Researcher: The target is an RlpA-like protein double-psi beta-barrel domain-containing protein from Diaporthales, possibly just one domain of it: MKSALAFFSSAILALTATATPHKRATYDGHLTPIGEVPGAYTACGQEYEADSMYVAVNPILLPPDCSPKTITINCPTGAVTGQVLDKCMRCGSDHIDVSSAVYVACGGTKGGIDPINNITWSF

The starting minibinder is: MEEVVERNGKTWVRFRTDDEEEFLRKVEERKKFLEENPDGLPYEVEGLNRRVEVVRDKSGKVKIILHPQ

Predicted starting complex, target first:
């Protein structure tokens, strides 16, 4: 009874311990706006809406099954949260391409094209 | 400028522009064309660090798919 209880408790704790969070990798670089295309969809099948907070990343960083992944961006305006739902084929590890809503939230001018430099992000 | 291209084993009509207004106009123009013409080739508009596909999905509905480049 005690051994079974201890094993069950240990197994539960071991599972939670294996789920102990690692420090999330922090990336440094810049972002660019994807631009608006009304009624367009991501490669993962989500529609771009005016307030969509979508981020495109290097394909190596995108989950292969299109599961949404939260990204937190440290912008000049403060922290901005979005979802990784697209690929950016030209992006390296120091570049993300973002929806218009993310760009503006990060301090970009609506309709602007200029990169926002010296930002970080984590997943 | 329009050109016929091969991509992923399919024939496409590609239009390239770095003008935002022309980009969006061509996307909408091709969307309407494919909605009216079931036999139309898939279309892509390329420029401004993005490629937009105008295609028919499995259900037969015309979709616009944005690919950041």
């Amino acid at each position: 009874m005690k051994s079974a209880l201890a094993f069950f408790s240990s197994a539960i704790l071991a599972l939670t311990a294996t789920a102990t969070p690692h420090k999330r990798a922090t990336y440094d670089g810049h972002l660019t706006p994807i631009g608006e295309v009304p009624g367009a969809y991501t490669a993962c099948g989500q529609e771009y809406e005016a307030d969509s907070m979508y981020v495109a990343v290097n394909p190596i960083l995108l989950p292969p099954d299109c599961s949404p992944k939260t990204i937190t961006i440290n912008c000049p305006t403060g922290a901005v949260t979005g979802q990784v739902l697209d690929k950016c084929m030209r992006c390296g590890s120091d570049h993300i391409d973002v929806s218009s809503a993310v760009y503006v939230a990060c301090g970009g001018t609506k309709g602007g094209i200029d990169p926002i430099n010296n930002i970080t992000w984590s997943f | 400028m329009e050109e016929v291209v091969e991509r992923n084993g399919k024939t496409w009509v590609r239009f390239r522009t770095d003008d935002e207004e022309e980009f969006l106009r061509k996307v909408e123009e091709r969307k309407k064309f494919l909605e009216e013409n079931p036999d139309g080739l898939p279309y892509e508009v390329e420029g401004l660090n993005r490629r937009v596909e105008v295609v028919r999905d499995k259900s037969g509905k015309v979709k616009i798919i944005l690919h950041p480049q």

Where do they meet?

Modeller: Binder strand 5 pairs with the backbone of target Tyr41 through Ile64 and Leu66. Just beyond, binder Pro68 rests against target Ile34, Ala56, Asp86 and Asp97, while binder helix 1 meets target Val37. All structures and binding effects here are computed predictions, not experimental measurements.

Researcher: What does the binder swap L41V do?

Modeller: It is predicted to boost binding, and this design becomes the parent sequence. Neither leucine nor valine at this loop position keeps a contact with the target, so the contacts leave the gain unexplained.

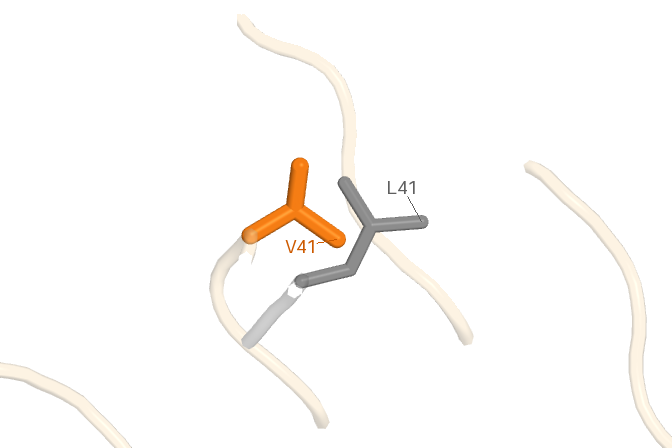
L41V, with the old side chain gray and the new one orange; target residues, blue in close-ups, are too distant to appear here. Throughout, dashed lines are the polar contacts of just the one model drawn; only those that persist from model to model count as bonds in the text.

Researcher: And I64P?

Modeller: The design is predicted to bind far more weakly, so the swap is dropped. Binder Ile64 lies against target Ala40 and shares a backbone hydrogen bond with target Tyr41. With proline, no reliable pose emerges, probably because its ring and missing amide hydrogen disrupt strand pairing.

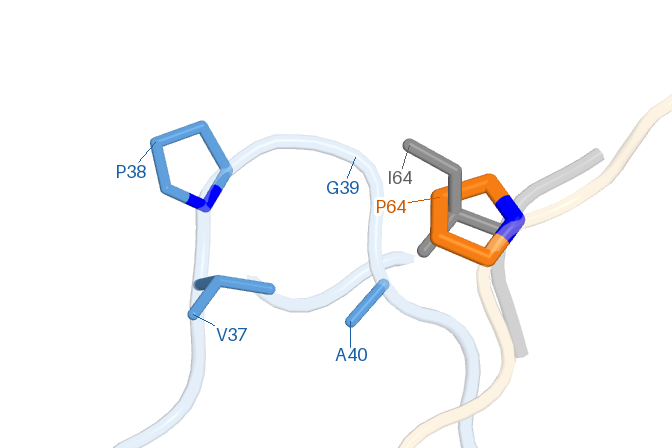
I64P beside target Val37, Pro38, Gly39 and Ala40.

Researcher: What about its neighbour, I65R?

Modeller: That is predicted to destabilize the complex severely. Binder Ile65 only grazes target Tyr41, Thr42 and Ala43, yet arginine leaves the binder's placement uncertain. A long, charged side chain may be hard to accommodate beside the paired strands.

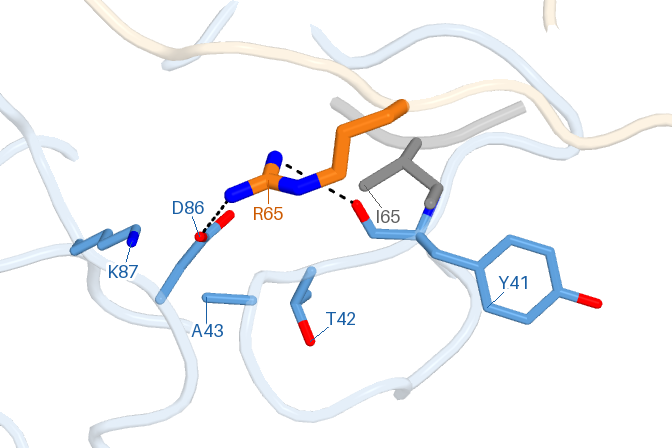
I65R with target Tyr41, Thr42, Ala43, Asp86 and Lys87.

Researcher: How does L48A fare?

Modeller: This design is predicted to bind much more tightly, so the parent sequence now carries L41V+L48A. Neither residue at this loop position holds on to the target, but binder Leu66 gains packing against target Glu36, and binder Gln69 gains a backbone hydrogen bond with target Met89. The benefit may therefore be indirect.

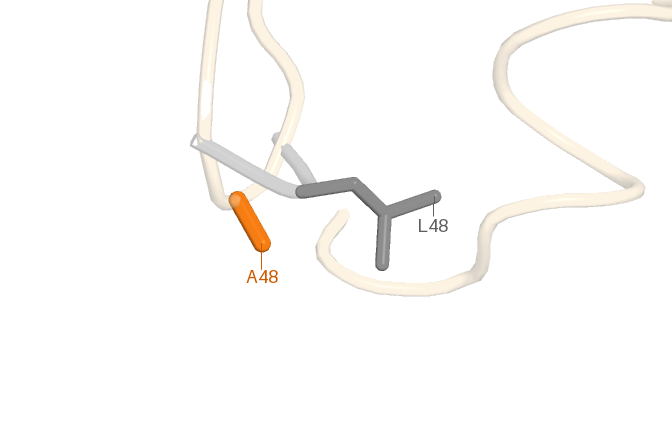
L48A, with no target residue near enough to draw.

Researcher: What happens with K63V, in strand 5?

Modeller: It is predicted to diminish binding sharply. Both lysine and valine lean on target Tyr41, and binder Gln69 even adds a hydrogen bond from its backbone to target Asp97. The contacts don't explain the loss, though lysine's reach or charge may matter.

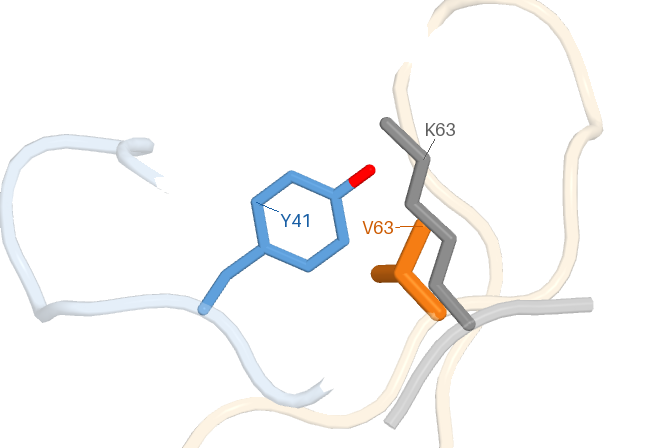
K63V next to target Tyr41.

Researcher: And L66V?

Modeller: The swap is predicted to destabilize the complex greatly. Binder Leu66 nestles among target Ile34, Glu36 and Tyr48 while pairing with the backbone of target Tyr41. Valine yields no dependable pose; being shorter and branched closer to the backbone, it probably fits this space poorly.

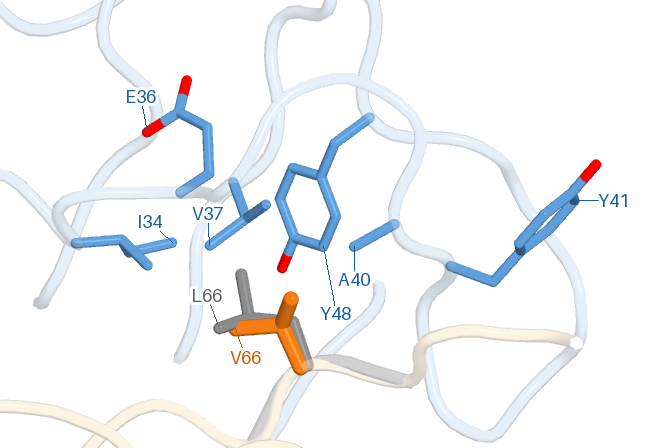
L66V laid onto the parent's pose, among target Ile34, Glu36, Tyr41 and Tyr48.

Researcher: What about Q69E, at the binder's C-terminus?

Modeller: That design is predicted to bind much more weakly. Glutamine touches target Cys88 and bonds backbone to backbone with target Met89, whereas the glutamate design cannot be placed reliably. Extra negative charge near target Asp97 may be the trouble.

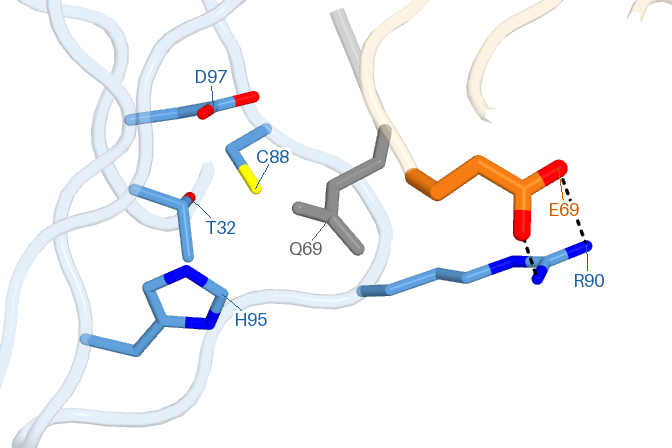
Q69E with target Thr32, Cys88, Arg90, His95 and Asp97.

Researcher: How does P68K compare?

Modeller: It is predicted to diminish binding greatly. The parent's proline sits against target Ile34, Ala56 and Asp86, and lysine leaves the binding mode unresolved. A compact, rigid ring seems to suit this patch better than a flexible cation, despite the nearby acidic groups.

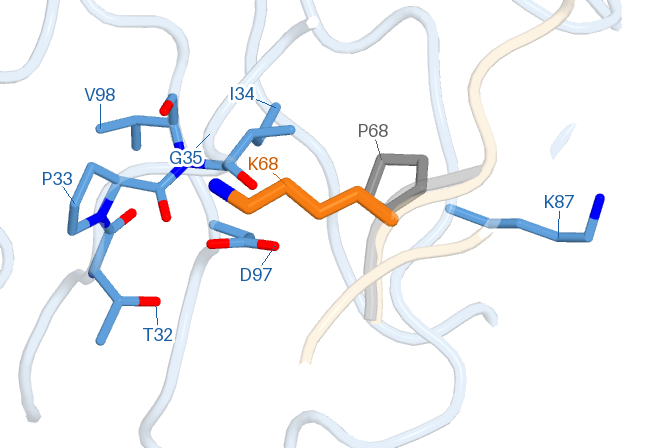
P68K laid onto the parent's pose, near target Thr32, Ile34, Lys87 and Asp97.

Researcher: What does L24R do in helix 1?

Modeller: It is predicted to destabilize the complex substantially. Leucine's packing against target Val37 gives way to a hydrogen bond from arginine to the backbone of target Glu36. Binder Gln69 also gains hydrogen bonds with target Arg90 and Asp97. These polar additions apparently cannot replace the hydrophobic contact.

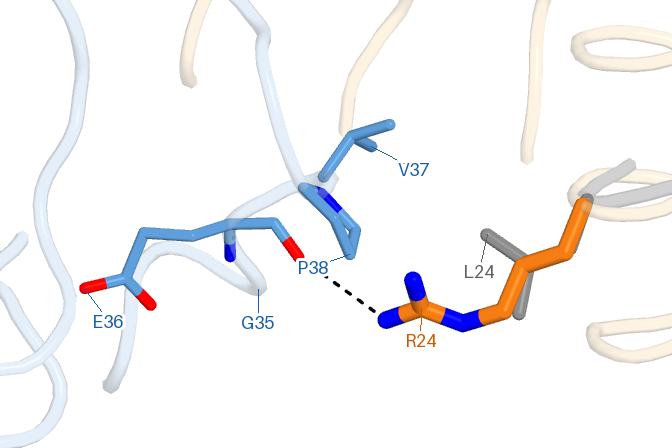
L24R beside target Gly35, Glu36, Val37 and Pro38.

Researcher: And L66I?

Modeller: This design is predicted to bind far more weakly. Isoleucine keeps target Ile34 and Glu36 and picks up Ala40, but loses target Tyr48 and the backbone bond with Tyr41. Together with valine, this suggests that branching at the beta carbon is a poor fit, even at leucine's size.

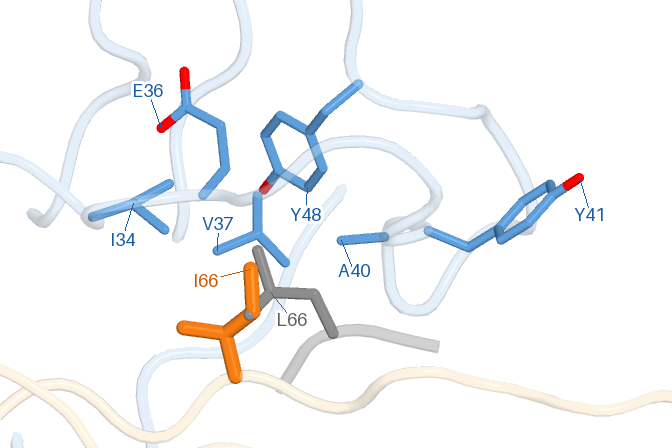
L66I among target Ile34, Glu36, Ala40, Tyr41 and Tyr48.

Researcher: What about V55R, in strand 4?

Modeller: Predicted binding is essentially unchanged, and the parent sequence keeps valine. Neither side chain engages the target consistently, which may explain the tolerance.

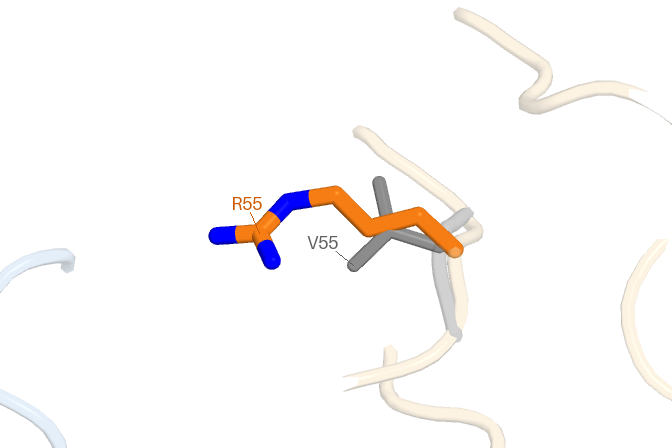
V55R, with no target residue within drawing range.

Researcher: How does R50S fare?

Modeller: It is predicted to diminish binding steeply. In the parent, Arg50 reaches from a binder loop to hydrogen-bond with the backbone of target Gly35. Serine is probably too short to bridge that gap, and no trustworthy pose results.

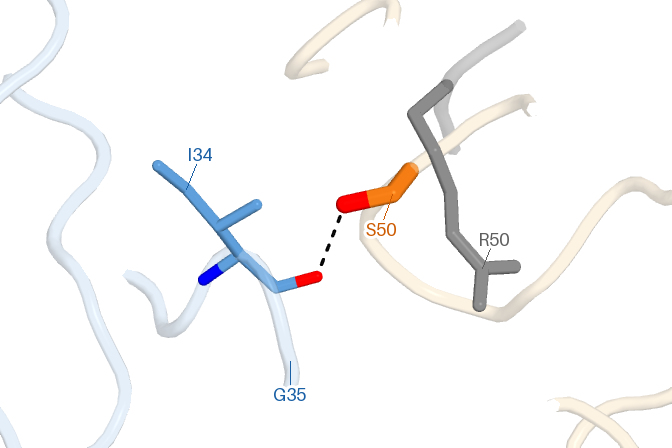
R50S near target Ile34 and Gly35.

Researcher: And I64V?

Modeller: The design is predicted to bind about as tightly as the parent sequence, which stays as it is. Valine preserves both the packing against target Ala40 and the backbone bond with target Tyr41. Unlike proline, it suits a strand, which may be the main requirement here.

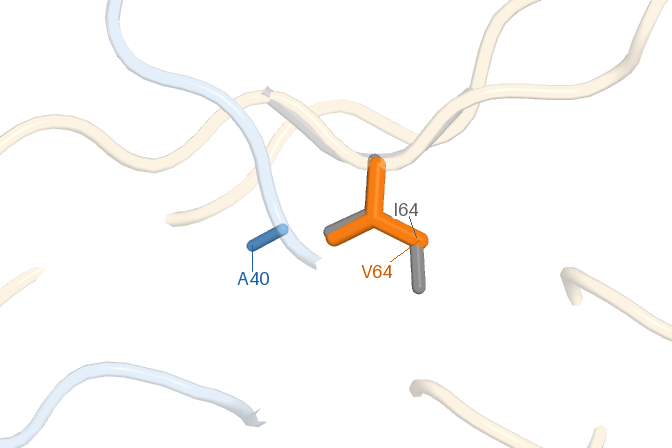
I64V beside target Ala40.

Researcher: What happens with F23H, in helix 1?

Modeller: It is predicted to destabilize the complex considerably. Phenylalanine rests on target Val37, while histidine makes no lasting contact. Binder Arg50 shifts its hydrogen bond from target Gly35 to Ile34 and now touches Val37, and binder Leu66 loses target Glu36. A new salt bridge between binder Glu46 and target Arg90 seemingly cannot offset the lost packing.

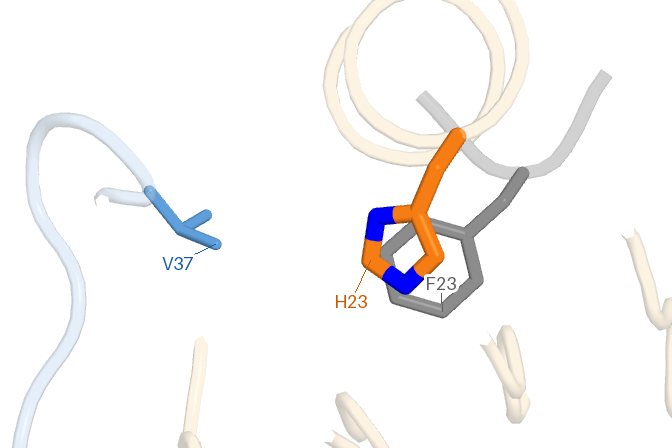
F23H next to target Val37.

Researcher: What about A48Q?

Modeller: Predicted binding holds about level, so alanine stays. Neither residue has a persistent target contact. Since the larger glutamine serves about as well, the earlier gain may owe more to removing leucine than to alanine's small size.

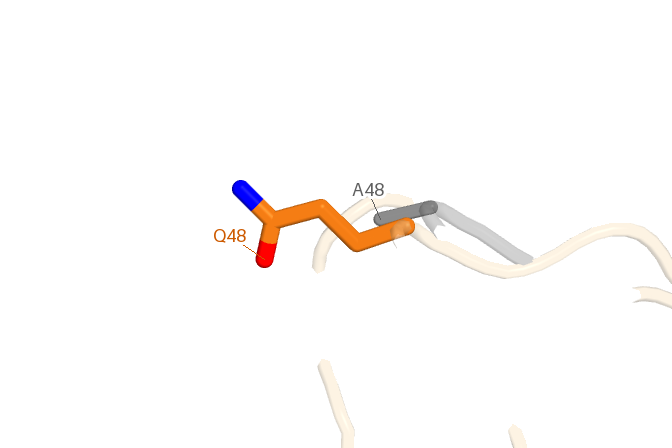
A48Q, with no target residue close enough to show.

Researcher: And R50A?

Modeller: That design is predicted to bind much more weakly. Alanine's methyl group cannot reproduce arginine's hydrogen bond to the backbone of target Gly35, and the binder's position becomes uncertain. As with serine, the loss of a long hydrogen-bond donor is a likely cause.

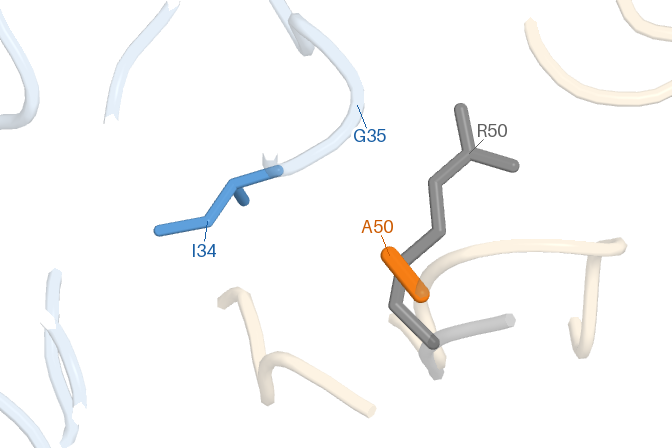
R50A near target Ile34 and Gly35.

Researcher: What does K63E do?

Modeller: It is predicted to diminish binding drastically. Lysine lies against target Tyr41, whereas glutamate gives no convincing pose. Both glutamate and valine shorten the side chain and remove its positive charge, either of which could matter beside an aromatic ring.

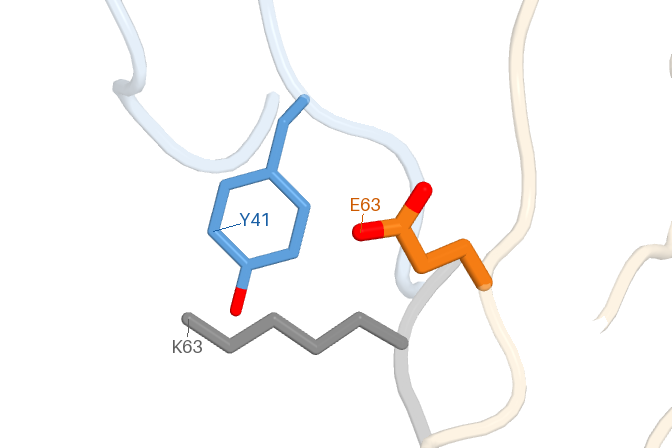
K63E beside target Tyr41.

Researcher: Which design is best overall?

Modeller: L41V+L48A, which is predicted to bind far more tightly than the starting design: MEEVVERNGKTWVRFRTDDEEEFLRKVEERKKFLEENPDGVPYEVEGANRRVEVVRDKSGKVKIILHPQ

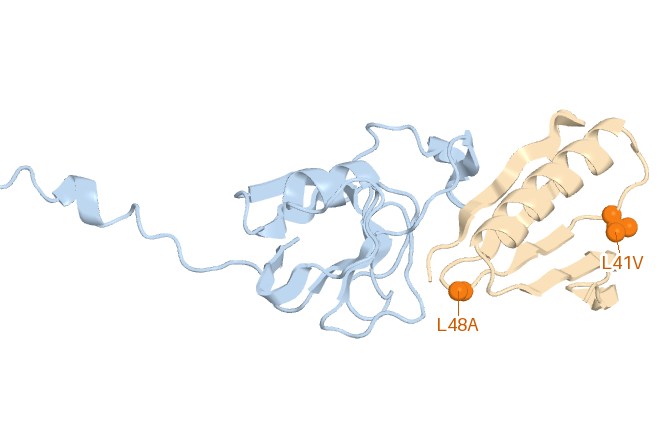
The whole final complex, with the target pale blue, the binder pale orange and the L41V+L48A side chains as orange spheres.

Researcher: So what does this target want from a binder?

Modeller: The predictions favor a strand paired with target Tyr41 through binder positions 64 and 66. Position 64 accepts isoleucine or valine, while 66 prefers leucine, which reaches target Ile34, Glu36 and Tyr48. The same strand does best with a long, positive Lys63 and a nonpolar Ile65, followed in the tail by compact Pro68 and uncharged Gln69.

Around that strand, they favor hydrophobic binder Phe23 and Leu24 against target Val37, and binder Arg50 reaching the backbone of target Gly35. Away from direct contact, they favor valine at binder position 41 and alanine or glutamine at 48, so loops outside the interface deserve attention too.

They argue against proline at binder position 64, beta-branching at 66, shorter side chains at 50 and 63, new charges at 65, 68 and 69, and trading the helix's hydrophobic packing for polar groups, even when extra hydrogen bonds or a salt bridge appear.